Shaping a minibinder for an InsH transposase domain

A phenylalanine sits in a hydrophobic patch, bordered by arginines, on the target, Transposase InsH N-terminal domain-containing protein. A 90-residue minibinder faces it with helices 2 and 3. All structures and binding effects here are computed, not measured.

Target sequence: MIIPPISLIMVFIKPKNQVWTLPPDIRDLIPSDHICYLVDSFVDEMDFSEFETRYDGSGHPAYHPCIMCKILIQSMLDRVRSSRAIARNVRENIVYMYLAENLQPDFRTISDFRKENEKLITVLS

Starting binder: EEEEEESLEEFIRRASSASEEELREFFKELLEFLKEFRKIKKSSKSNGGFSEEQQRLMRAAQRKMFILFAAWDKLSRKDDDDEEEEEERQ

Structure prediction before any mutation:
Amino acid sequence: MIIPPISLIMVFIKPKNQVWTLPPDIRDLIPSDHICYLVDSFVDEMDFSEFETRYDGSGHPAYHPCIMCKILIQSMLDRVRSSRAIARNVRENIVYMYLAENLQPDFRTISDFRKENEKLITVLS
Amino acid sequence: EEEEEESLEEFIRRASSASEEELREFFKELLEFLKEFRKIKKSSKSNGGFSEEQQRLMRAAQRKMFILFAAWDKLSRKDDDDEEEEEERQ
Repeated sequence: MIIPPISLIMVFIKPKNQVWTLPPDIRDLIPSDHICYLVDSFVDEMDFSEFETRYDGSGHPAYHPCIMCKILIQSMLDRVRSSRAIARNVRENIVYMYLAENLQPDFRTISDFRKENEKLITVLS
Repeated sequence: EEEEEESLEEFIRRASSASEEELREFFKELLEFLKEFRKIKKSSKSNGGFSEEQQRLMRAAQRKMFILFAAWDKLSRKDDDDEEEEEERQ
């Protein structure tokens, strides 16, 4: 016997047709074993003091580098390469919204941060 | 017995020649290492209780993370350039 009982043969899961409400914690919508939680923890343990010194002196407000690092790490894991695609995920993908703390950098901001990262490699090595 | 730690210069060379998939695997390995590191932190009393060795390992992981970023960024920059060219045509 390879066919399950009649109750398991149902082809369709019924739509609920109810008004969607968001839970108080966005993490209730993300699987508890999602890799984004490791990304979040890893970046939170990092020392950004050298980044903070550079950005505090620029005169333009900038997103904190930890948020930028989190969305870039998650993007690499998800095979999302372009700054425009990353910016879309930050607006449309709940995992990226969680990592970005609902901040929404545009693609130019993301691209500019990536260019600055090249300068920081030699400082950190 | 612990394995000999790879030098930063050796890691830079490996990352620079790595494919996108290899870079993702290197980063997943780094995250798994830090997941185990988090378990150790949880079993100690406070975040300020990290030993000098644990602090050294965290700094090494951070340096590797930025090296992986730079290598991955080189692969990604072409995509950004291609998108900019398409917009100029439109």

Each design alters the incumbent, the best binder so far. Residues belong to the binder unless marked as the target's.

1. What do E21->K, F27->Y and A70->I do together? Prediction: little change, so the incumbent stays. On helix 2, K21 drops the salt bridge to target R79, while Y27 leaves target I73 and hydrogen-bonds to the backbone of target L77. On helix 3, I70 meets target I121 as alanine does.

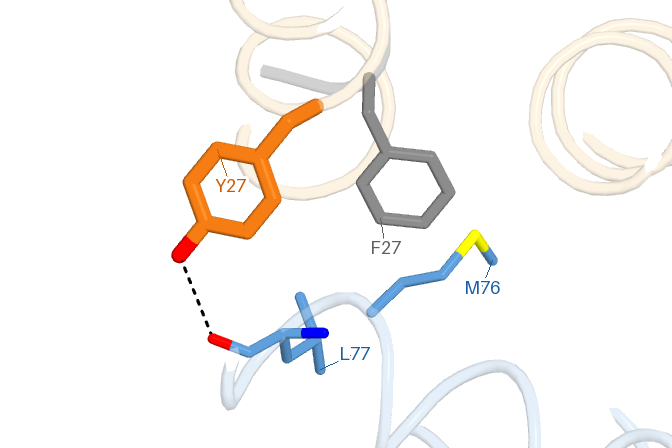
F27->Y beside target M76 and L77, with the old side chain gray, the new one orange and target residues blue. The close-ups each come from a single predicted structure, whose polar contacts are dashed; only those that persist from model to model count as bonds in the text.

2. How do E20->W, Q62->H and E83->R fare? Prediction: neither gain nor loss, and nothing is kept. W20 still touches target R81 but cannot form a salt bridge. H62 loses the hydrogen bond to the backbone of target D47, and R83 trades pairing with target R84 for a like charge near target R81. These contacts do not explain the tie.

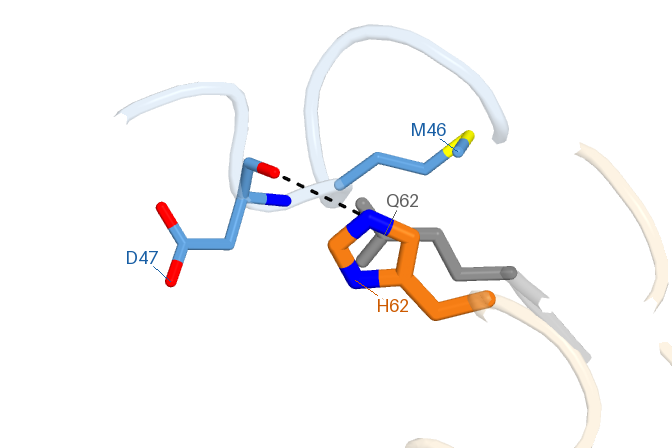
Q62->H beside target M46 and D47.

3. What follows from I67->L and S76->D on helix 3? Prediction: a loss, so both are dropped. L67 settles closer to target I121. D76 pairs with target R81 but gives up serine's hydrogen bond to target R114, and L75, R77 and D80 each lose a polar contact. Disturbing this network may outweigh the new pairing.

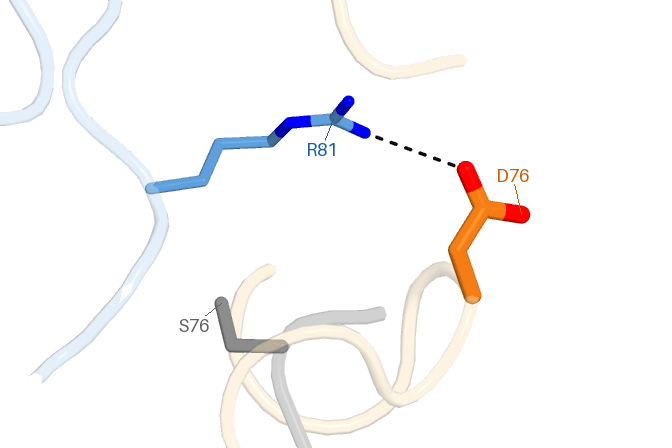
S76->D beside target R81.

4. Do Q62->N and E87->K shift the balance? Prediction: no appreciable change; the incumbent remains. The shorter amide at 62 preserves packing against target M46 and the bond to target D47. K87 abandons the salt bridge with target R84, which appears dispensable here.

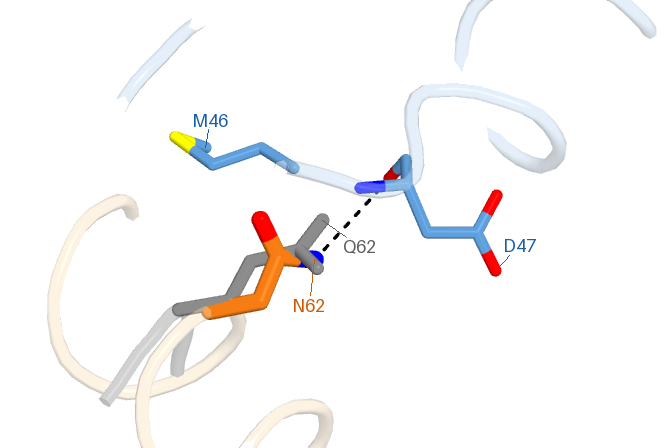
Q62->N with target M46 and D47.

5. What about E21->K, Q62->E and D73->N? Prediction: roughly even, and none is adopted. K21 releases target R79, and E62 only grazes target M46 and D47. N73 exchanges a salt bridge with target R114 for a hydrogen bond, while removing a negative charge near target E118. These effects may cancel.

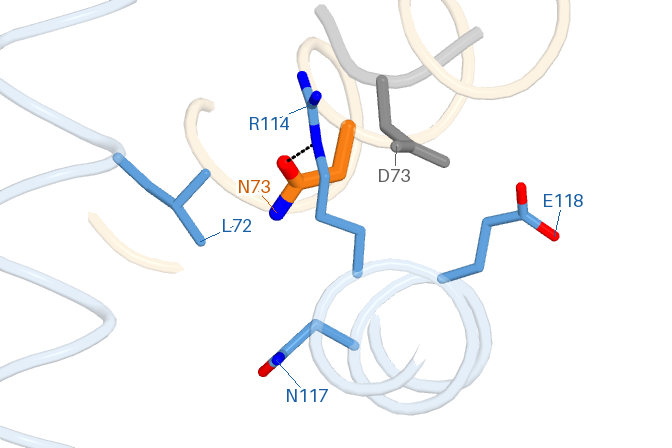
D73->N among target L72, R114, N117 and E118.

6. Where do L31->V and F66->M lead? Prediction: to a tie, leaving the incumbent in place. The smaller V31 withdraws from target I35 and L77. M66 keeps the ring's contacts with target M46 and F51, though not C69 and I121, suggesting that a flexible hydrophobic chain can stand in.

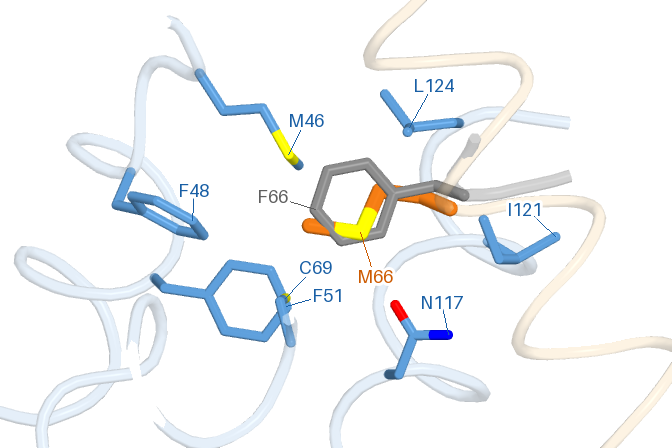
F66->M among target M46, F51, C69, N117 and I121.

7. What comes of L8->M on helix 1, with K35->S and K41->V on helix 2? Prediction: essentially no change, and nothing carries forward. Position 8 goes from marginal contact to none that lasts. S35 touches target L38 as lysine does, and V41 forfeits the salt bridge to target E45, apparently at little cost.

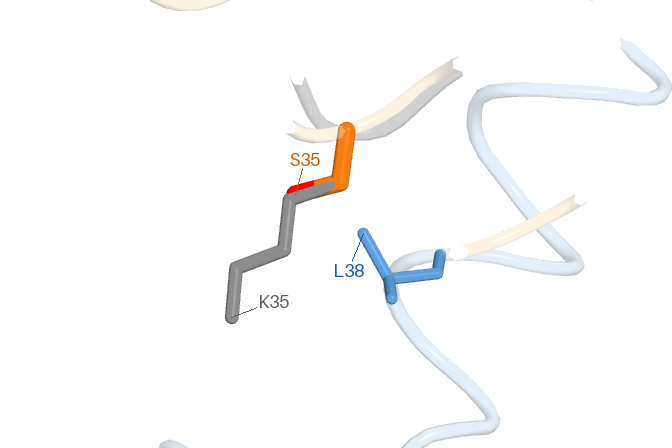
K35->S beside target L38.

8. How does the design respond to E20->M, F27->Q and L31->F? Prediction: level with the incumbent, which stays. M20 touches target R81 without the charge pairing. Q27 leaves target I73 but hydrogen-bonds to the backbone of target M76, and F31 retains leucine's partners, target I35 and L77.

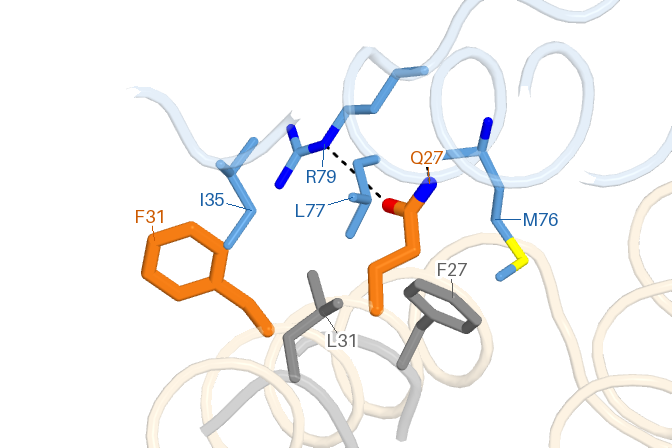
F27->Q and L31->F with target I35, M76, L77 and R79.

9. What happens with L34->M and D73->T? Prediction: a gain, making this the new incumbent. M34 lies against target F42, as leucine does. T73 stays against target R114, shedding both the salt bridge and the like charge near target E118. Relieved repulsion may help, but the design containing uncharged N73 only ties, so threonine's shape or M34 could matter too.

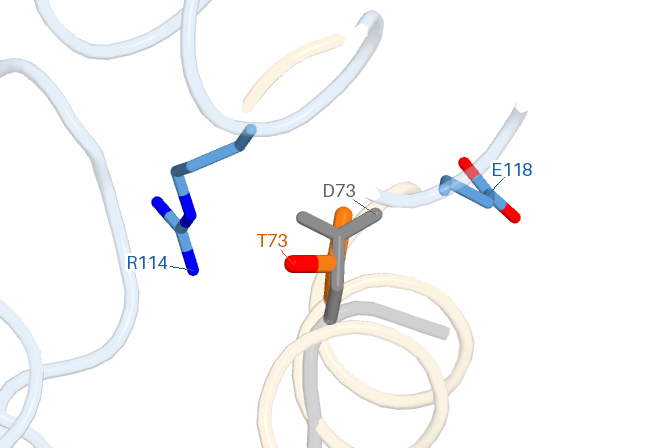
D73->T with target R114 and E118.

10. What do E21->Q, T73->W and E83->Q bring? Prediction: a loss, and all are discarded. Beyond target R114, W73 reaches target L72, F113, N117 and I121, while the glutamines surrender salt bridges to target R79 and R84. Earlier designs tolerate losing each bridge, so the cost may lie in losing both or in accommodating tryptophan.

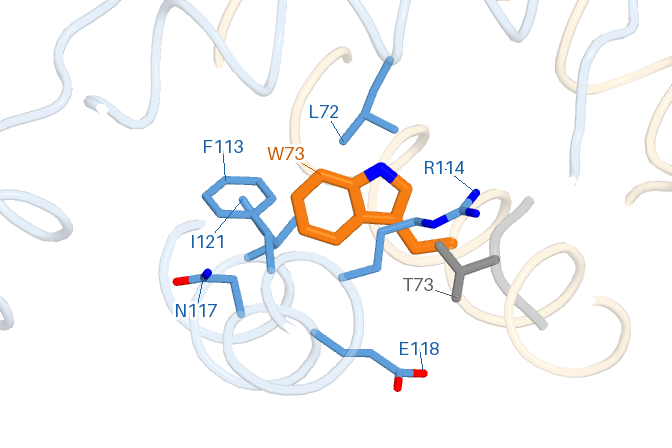
T73->W among target L72, F113, R114, N117 and I121.

11. How do L31->I and S76->D compare with the incumbent? Prediction: a large loss; neither is kept. In this incumbent L31 spans target I35, L38, V39 and F42, of which isoleucine retains only L38. D76 turns a hydrogen bond to target R114 into a salt bridge. Thinner packing is a plausible cause, though aspartate at 76 again accompanies a loss.

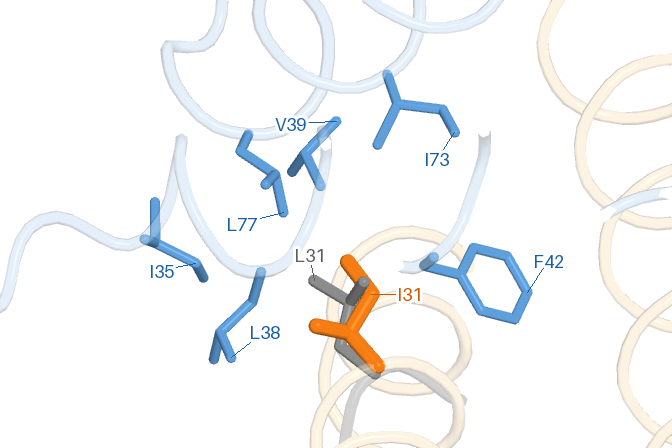
L31->I near target I35, L38, V39 and F42.

12. What is the effect of E21->D, F66->G and I67->S? Prediction: the loss is large, and the incumbent stands. D21 still pairs with target R79, and position 67 still skims target I121. Glycine removes the ring resting on target F48, F51 and C69, probably leaving a cavity and loosening helix 3.

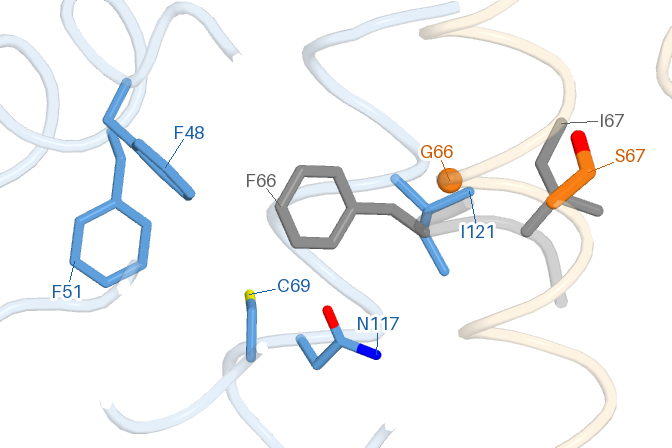
F66->G and I67->S near target F48, F51, C69 and I121.

13. And E20->L, L31->F and E84->I? Prediction: a loss, so the design is set aside. L20 and I84 give up salt bridges to target R81 and K115. F31 shifts from target I35 and L38 toward target I73 and L77. Design 8 tolerates F31 and an uncharged residue at 20, which casts suspicion on I84, although the background differs.

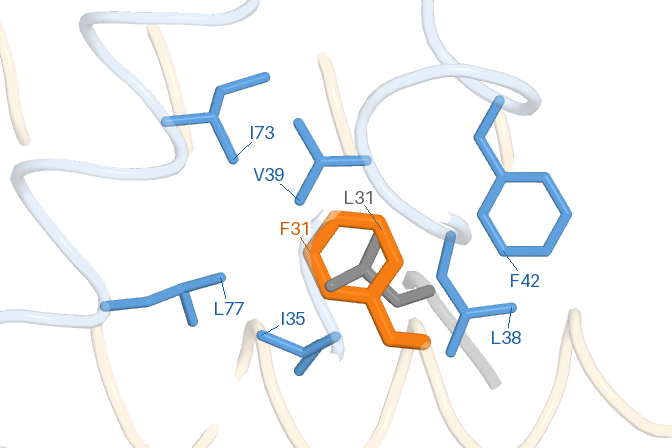
L31->F among target I35, L38, V39, F42, I73 and L77.

14. Where do M65->H, F66->W and E87->K leave the binder? Prediction: with a loss; the incumbent holds. H65 keeps methionine's partners, target F42, M46 and I73, but brings polarity among them. W66 leaves target F51 and reaches target L120 and L124, while K87 puts a positive charge by target R84. Since design 4 tolerates K87, the other replacements seem likelier causes.

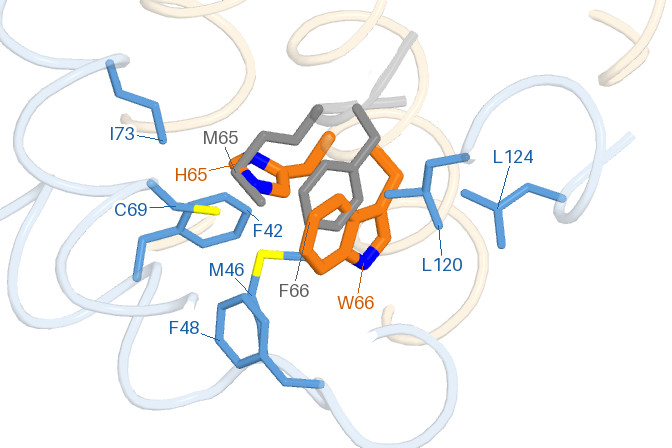
M65->H and F66->W among target F42, M46, F48, I73, L120 and L124.

15. What results from F27->L, R38->F and L57->I? Prediction: a large gain, and all three join the incumbent. L27 keeps target I73 and M76 and adds target L77. Position 38 moves from target S41 to target F42 and E45, while 57 makes no lasting contact before or after. Better hydrophobic fit along helix 2 is a reasonable inference, though no replacement is tested alone.

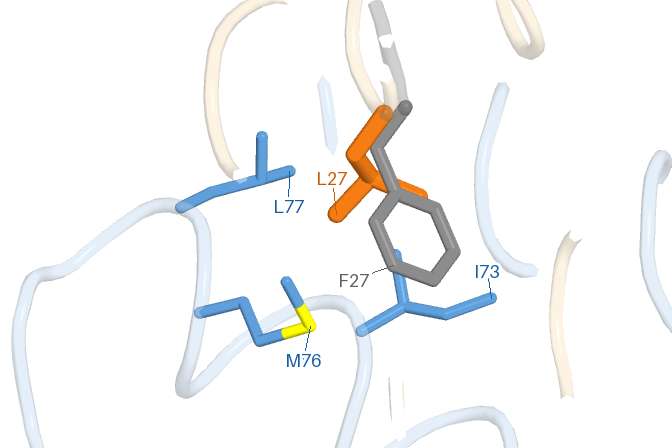
F27->L against target I73, M76 and L77.

16. How do L30->Y and E32->D on helix 2 turn out? Prediction: a large loss, so both are rejected. Y30 loses leucine's contact with target F42, whereas D32 loses only a glancing touch on target L38. The bulkier, more polar tyrosine may fit poorly at the edge of the hydrophobic patch.

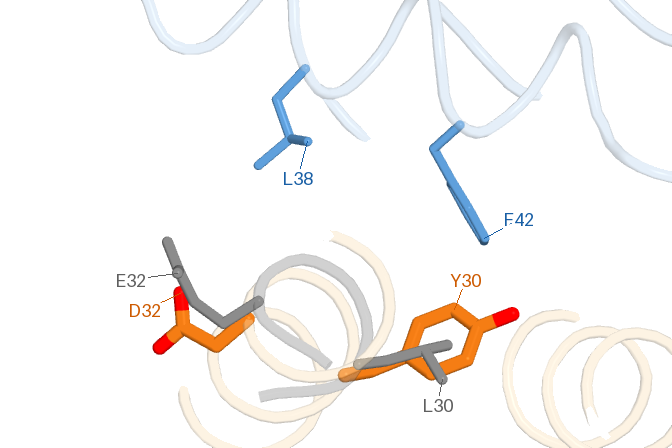
L30->Y and E32->D near target L38 and F42.

Design 15 is the overall best, a large predicted gain over the start with a confidently modelled interface. It carries F27->L, L34->M, R38->F, L57->I and D73->T.

Final binder: EEEEEESLEEFIRRASSASEEELREFLKELLEFMKEFFKIKKSSKSNGGFSEEQQRIMRAAQRKMFILFAAWTKLSRKDDDDEEEEEERQ

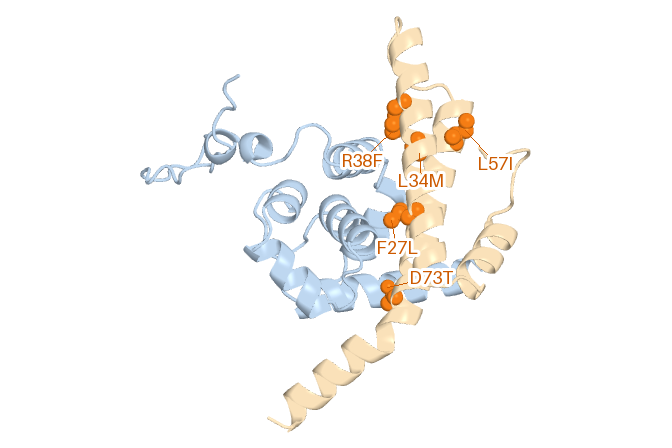
The final complex, with the target pale blue, the binder pale orange and side chains that differ from the start as orange spheres.

The predictions favor a hydrophobic face on helix 2: leucine at 27 against target I73, M76 and L77, and L30, L31, M34 and F38 around target F42. On helix 3, M65, F66, F69 and W72 extend that face, with methionine also tolerated at 66. Toward the polar rim, they favor small, uncharged T73 and S76, with acidic D79, D80 and E84 meeting target R81, R114 and K115.

The predictions disfavor designs with tyrosine at 30, isoleucine at 31 or 84, histidine at 65, glycine at 66, tryptophan at 66 or 73, or aspartate at 76, though each appears only alongside other replacements. Several outlying salt bridges seem expendable, so a close hydrophobic fit looks more promising than extra charge or sheer bulk.